# Nanobody variants against a bacterial PD(D/E)XK endonuclease domain-containing protein

The surface that the nanobody covered on this bacterial PD(D/E)XK endonuclease domain-containing protein combined hydrophobic side chains from strands and helices, scattered charges, a loop with accessible backbone, and the chain's C-terminal end. All structures and binding effects described here were predicted by computation, and none was measured.

Target sequence: MIERANAFNTGIASEYLVLHKLYRLGLEAHLSQGNKKSIDIRVVLNDQKTLSIDVKSVRGYSSLIVNNVIARDNHFIVFVVYNNKFDEVGVIPEIFIVPSQDVVTLLTDFSGQKRIMKGKILDYKDKWEILRG

Starting nanobody: EVQLVESGGGLVQPGGSLRLSCAASGFDFIFYSMSWVRQAPGKGLEWVATISMGGILKDYVDSVKGRFTISRDNAKKSLYLQMNSLRAEDTAVYYCAKISYAENEAWFDYRGQGTLVTVSS

Predicted starting complex, target first:
């Protein structure tokens, strides 16, 4: 109950943080339509090119559980890691921009659950330039 | 349309080095992983190396590990292969390839003329 509310708040906060960063970088971006179970961001690069982003977030450390990520052209996973400081609103979380095809390469399978370890994506930290086409 | 233009091949003695280049156009280069593949005379295609779109992940066929280095320059829309300690078995036509993904399936697009590397005494 409280855990579900916290997970929802973390997700929403993280999606708006990513959207905020995109606009400050001069990228037009939009949240997806409201009834979806996961929230996507769409980045409009020009009349002919749109990128899609799934935002995945965790309040804690290193271990990032990912559900059913599929490698797809123009599709990215953005990870937001709060390091147990979500409630400290002045603390900026770590953000990692990872192409979906790289995510599927970096996954580790732990007894049927797919995870990505923060140590595997450190080189993707703040790599916003990967979205500029 | 996708265009891939390979260059930098030539005749080299065993133990020598070459640097291959691939100029890409007709697609958004920065959003695709890229590969080098090669074809030795009378043989099928062999995958050599892959580099992710950001240049962060690199992978190589075992026979070239430690000798070849794949790299990319996204601003110049160019892919490179630095080949050191060349051996006779590295003799092949080398092609660069754009990699597309749909539903976890990778599709290699190699359509350039290739560049011939000959390693011979």

Numbering is sequential along each chain, with no antibody scheme applied. The binder's CDR1 lay against target K49 and the C-terminus, CDR2 spanned target F76, P99 and nearby helices, and CDR3 followed the target loop from I70 to D73. Each variant was made from the working design, the best one up to that point, and compared with it.

## I56N

I56N, in CDR2, was inferior by the score. The isoleucine had rested against target D123 and Y124 on a helix, and the variant could not be placed reliably. Asparagine probably offered too little nonpolar surface to the tyrosine ring.

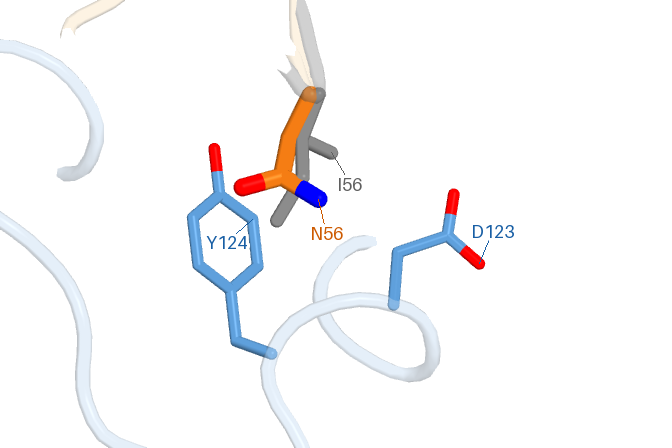
I56N beside target D123 and Y124, with the old side chain in gray, the new one in orange and target residues in blue. These views use one predicted model apiece and draw its polar contacts as dashes; the text follows the consensus of the predictions, so the two can differ.

## D28Q

The score rated the CDR1 change D28Q far inferior. Aspartate had formed a salt bridge with target K49, and no dependable binding mode emerged with glutamine. The neutral amide presumably gave up that attraction without adding useful packing.

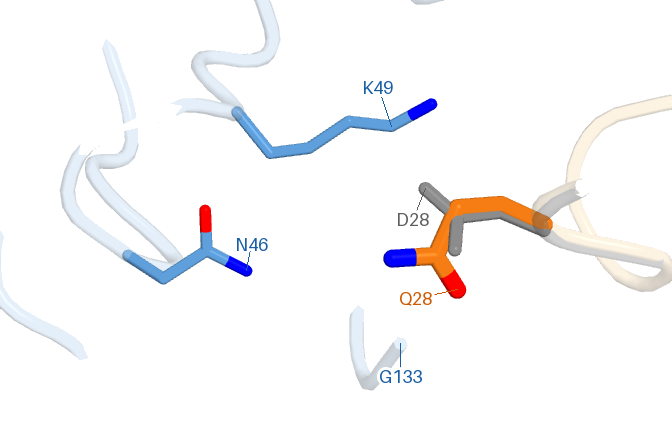
D28Q overlaid on the earlier design's pose, with target N46, K49 and G133.

## M53Y

With M53Y in CDR2, the design was far inferior by the score. Methionine had nestled among target F76, P99, Q101 and I130. The variant's placement was uncertain, but a rigid ring may have been too bulky for this largely hydrophobic site.

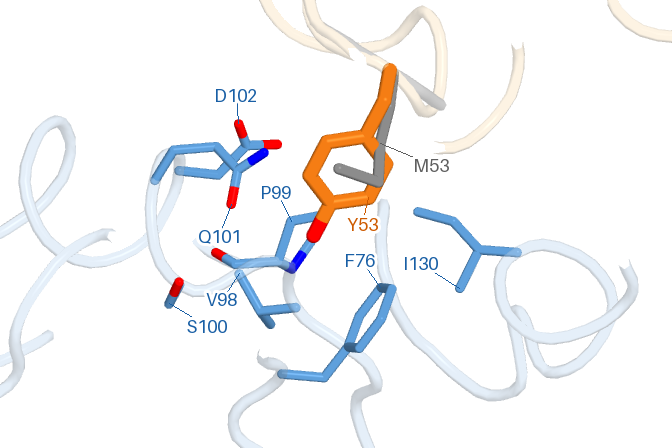
M53Y overlaid on the earlier design's pose, among target residues including F76, P99, Q101 and I130.

## N104D

N104D, in CDR3, proved far inferior by the score. Asparagine had touched target I70 and hydrogen-bonded to the backbone of target A71 through both its main chain and its side chain. Aspartate lacks the amide's hydrogen-bond donor, which may be why the variant found no convincing pose.

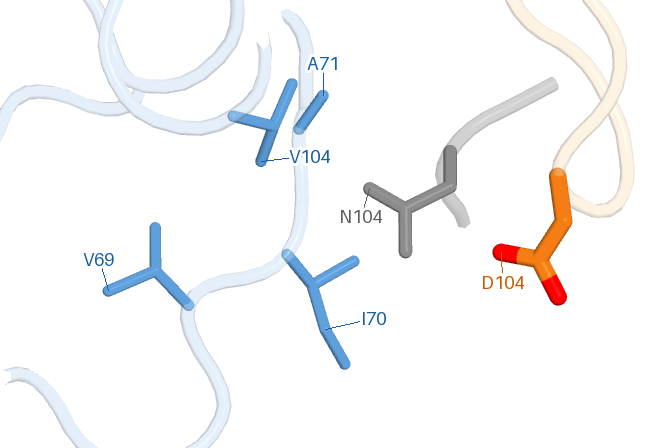
N104D overlaid on the earlier design's pose, with target V69, I70, A71 and V104.

## F31H

The CDR1 change F31H was superior by the score and entered the working design. Phenylalanine had contacted target L45, K49, L51, F76, L131 and G133. Histidine kept the packing against K49 and L51, and added hydrogen bonds to K49 and to the backbone of target I130 and L131. These polar partners apparently mattered more than broad hydrophobic coverage.

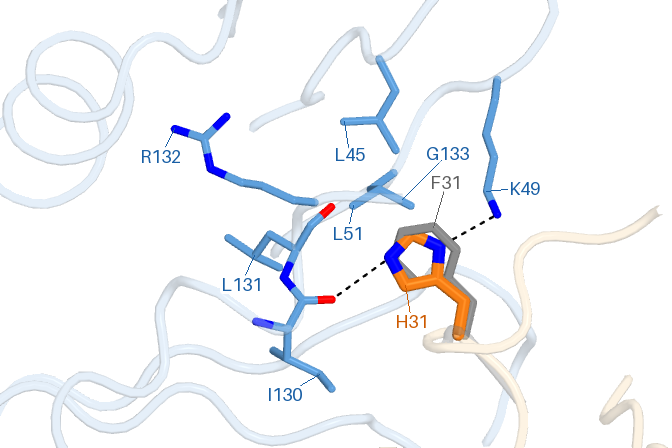
F31H with target L45, K49, L51 and the stretch from I130 to G133.

## E103V

By the score, E103V in CDR3 was inferior. In the working design, glutamate formed a salt bridge with target R72. Valine instead leaned on target I70 and made a main-chain hydrogen bond with target A71. Losing the charge pair may have contributed, but the binder also shifted, leaving the cause unclear.

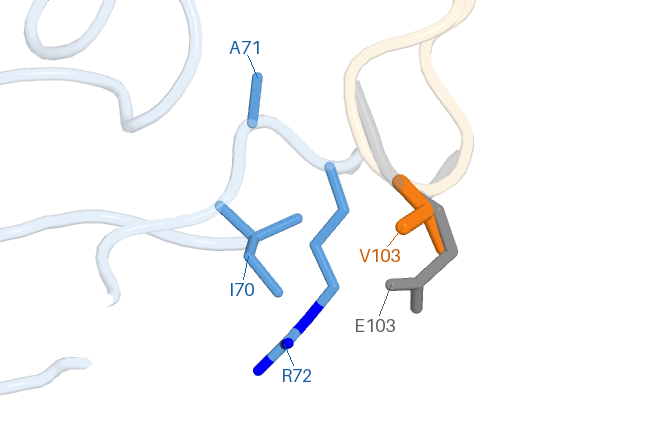
E103V with target I70, A71 and R72.

## I30Y + Y101W + E103Y

I30Y + Y101W + E103Y scored about level with the working design and was not kept. In CDR1, tyrosine settled against target R132 and G133, which isoleucine had only grazed. In CDR3, tryptophan retained the contacts of binder Y101 and also reached target V104, while Y103 exchanged the salt bridge to target R72 for a backbone hydrogen bond with target A71. Gains and losses may have cancelled.

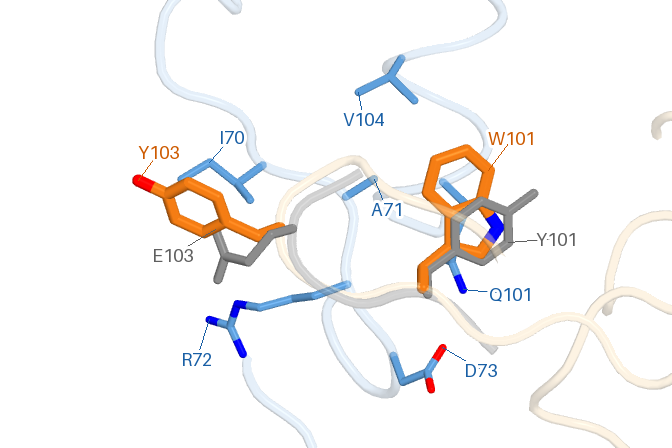
Y101W and E103Y with target I70 to D73, Q101 and V104.

## M53N + G54M + I56V

Together, the CDR2 changes M53N + G54M + I56V were inferior by the score. Asparagine hydrogen-bonded to target Q101 but lost contact with target F76. The new methionine reached target K127, E129 and I130, and valine kept both of isoleucine's partners. Binder H31 also stopped packing against target K49. Poorer hydrophobic filling at position 53 was a plausible cost, although no change was tested separately.

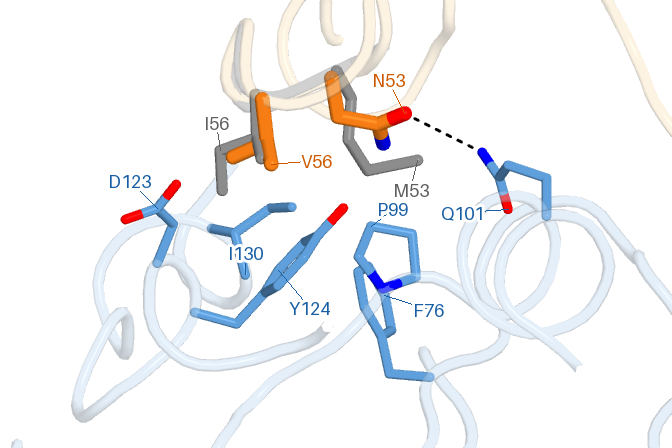
M53N and I56V with target F76, P99, Q101, D123, Y124 and I130.

## A102D

A102D, in CDR3, came out inferior by the score. Alanine and aspartate both merely brushed target A71, so the contacts did not explain the decline.

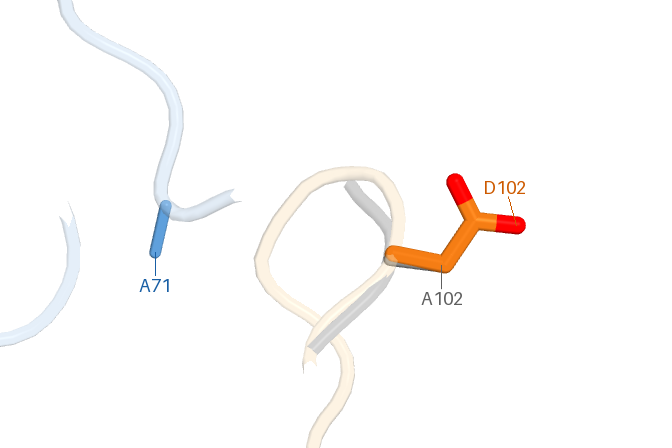
A102D beside target A71.

## D28I

The score placed D28I as inferior to the working design. Isoleucine lay against target K49 and G133 but could not form the salt bridge, and binder H31 lost its packing against that lysine. The added nonpolar contact seemed too small to repay these losses.

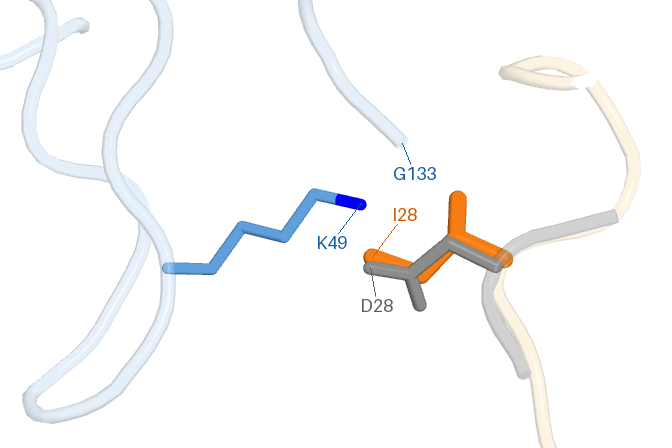
D28I with target K49 and G133.

## D28S + I30M + Y101Q

D28S + I30M + Y101Q was far inferior by the score and yielded no trustworthy pose. It removed the charge paired with target K49 and the ring lying against target A71, R72 and Q101, whereas binder I30 had made only glancing contacts. Weakening CDR1 and CDR3 together was a likely cause, but their shares could not be separated.

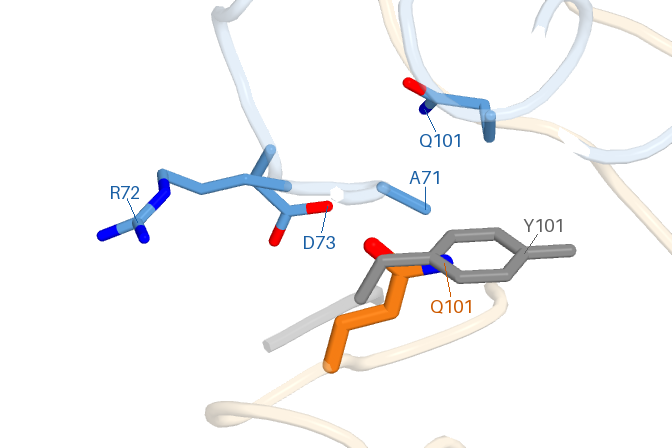
Binder Y101Q overlaid on the earlier design's pose, with target A71, R72, D73 and Q101.

## L57F

L57F, in CDR2, left the design far inferior by the score. Leucine had fitted against target D102, T105 and L106 on one helix, and the variant had no well-defined placement. Since both side chains are hydrophobic, the ring's size or flat shape was the likelier problem.

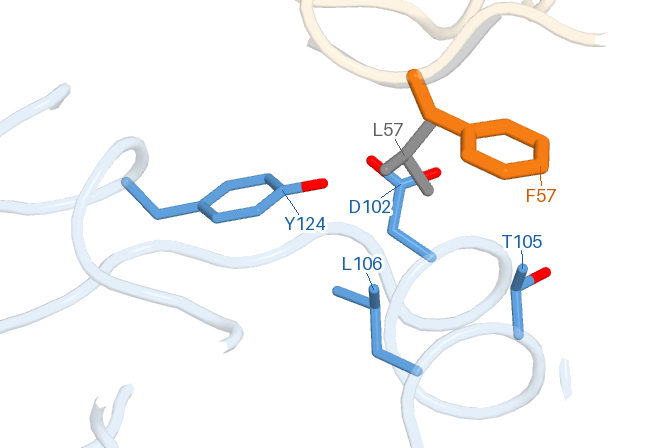
L57F overlaid on the earlier design's pose, with target D102, T105, L106 and Y124.

## G54L

G54L, in CDR2, was superior by the score and was carried forward alongside F31H. Glycine had scarcely reached target I130, whereas leucine pressed against both I130 and target K127. Covering this nonpolar surface, probably including the lysine's aliphatic stem, appeared to outweigh the loss of packing between binder H31 and target K49.

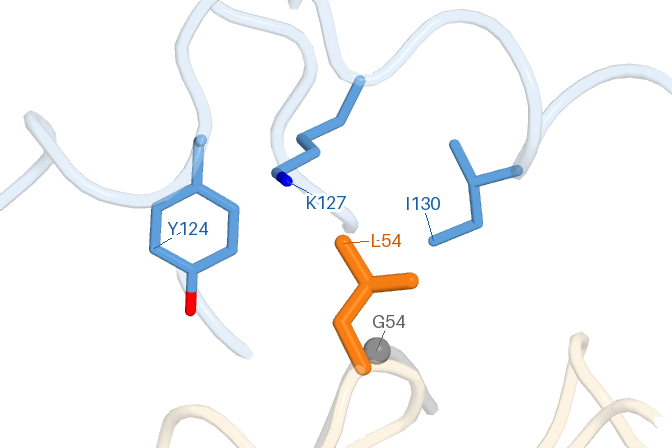
G54L with target Y124, K127 and I130.

## D28F + I99V + Y101W

The score rated D28F + I99V + Y101W superior, and all three changes joined the working design. Phenylalanine gave up the salt bridge but lay against target L45, K49 and G133, and binder H31 regained its packing against K49. In CDR3, valine only skimmed target D73, as isoleucine had. Tryptophan preserved the hydrogen bonds to D73 and added contact with target V104. Wider aromatic packing may have driven the gain, though no single change could be credited.

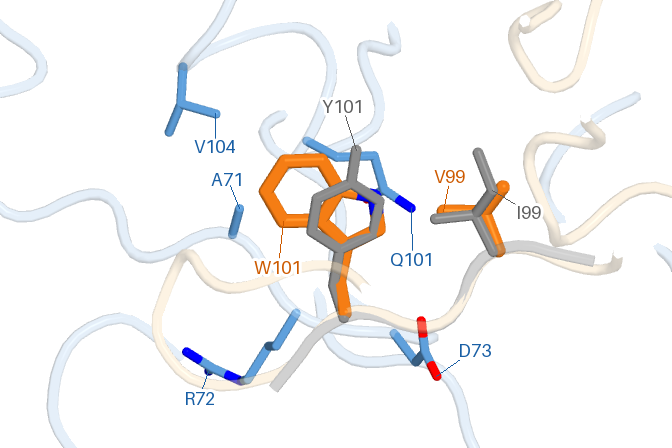
Y101W and I99V with target A71, R72, D73, Q101 and V104.

## A102Y

A102Y was roughly equal by the score and was not adopted. Like alanine, tyrosine at this CDR3 position hardly met target A71 and R72, so its ring apparently found nothing more to engage.

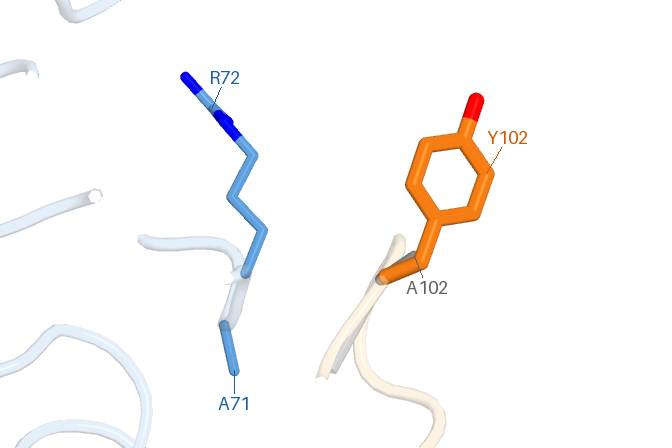
A102Y with target A71 and R72.

## S100Y

The CDR3 change S100Y was inferior by the score. Contact with target D73 stayed marginal before and after, offering no clear reason for the result.

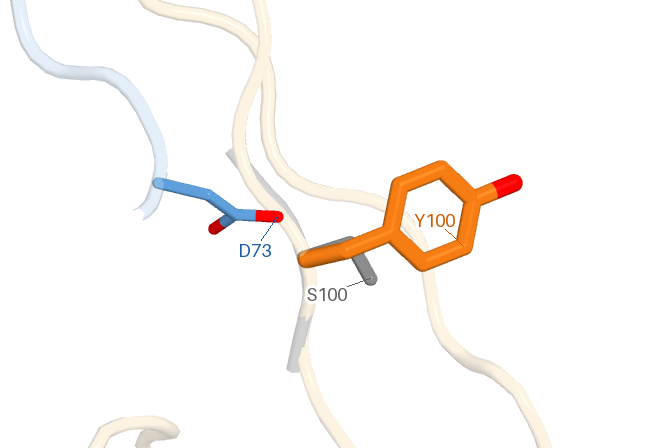
S100Y beside target D73.

## F31H + G54L + D28F + I99V + Y101W

The best design overall carried these five changes and was far superior to the start by the score. Its interface was predicted with moderate confidence.

Final sequence: EVQLVESGGGLVQPGGSLRLSCAASGFFFIHYSMSWVRQAPGKGLEWVATISMLGILKDYVDSVKGRFTISRDNAKKSLYLQMNSLRAEDTAVYYCAKVSWAENEAWFDYRGQGTLVTVSS

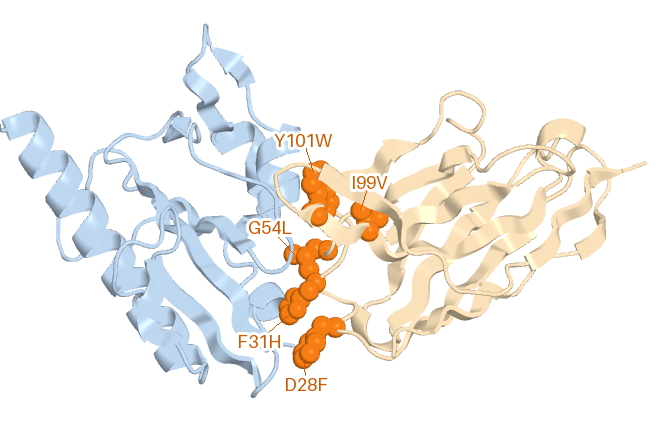
The whole final complex, with the target in pale blue, the binder in pale orange and side chains that differ from the start as orange spheres.

In CDR1, the predictions favored histidine at position 31, hydrogen-bonding to target K49 and the backbone near the C-terminus. Position 28 suited aspartate paired with that lysine or, alongside other changes, phenylalanine reaching target L45. In CDR2, they favored nonaromatic hydrophobic side chains: M53 against target F76 and P99, with binder L54, I56 and L57 covering the helices. In CDR3, the preferred arrangement was an aromatic residue at 101 and asparagine at 104, both hydrogen-bonded to the target loop's backbone.

The predictions argued against aromatic rings at binder positions 53, 57 and 100, asparagine at 56, aspartate at 102 or 104, valine at 103, and glutamine or isoleucine at 28. Added bulk was favored where it met open nonpolar surface, as at position 54, and brought no predicted benefit at 100 or 102, where it made no new contact.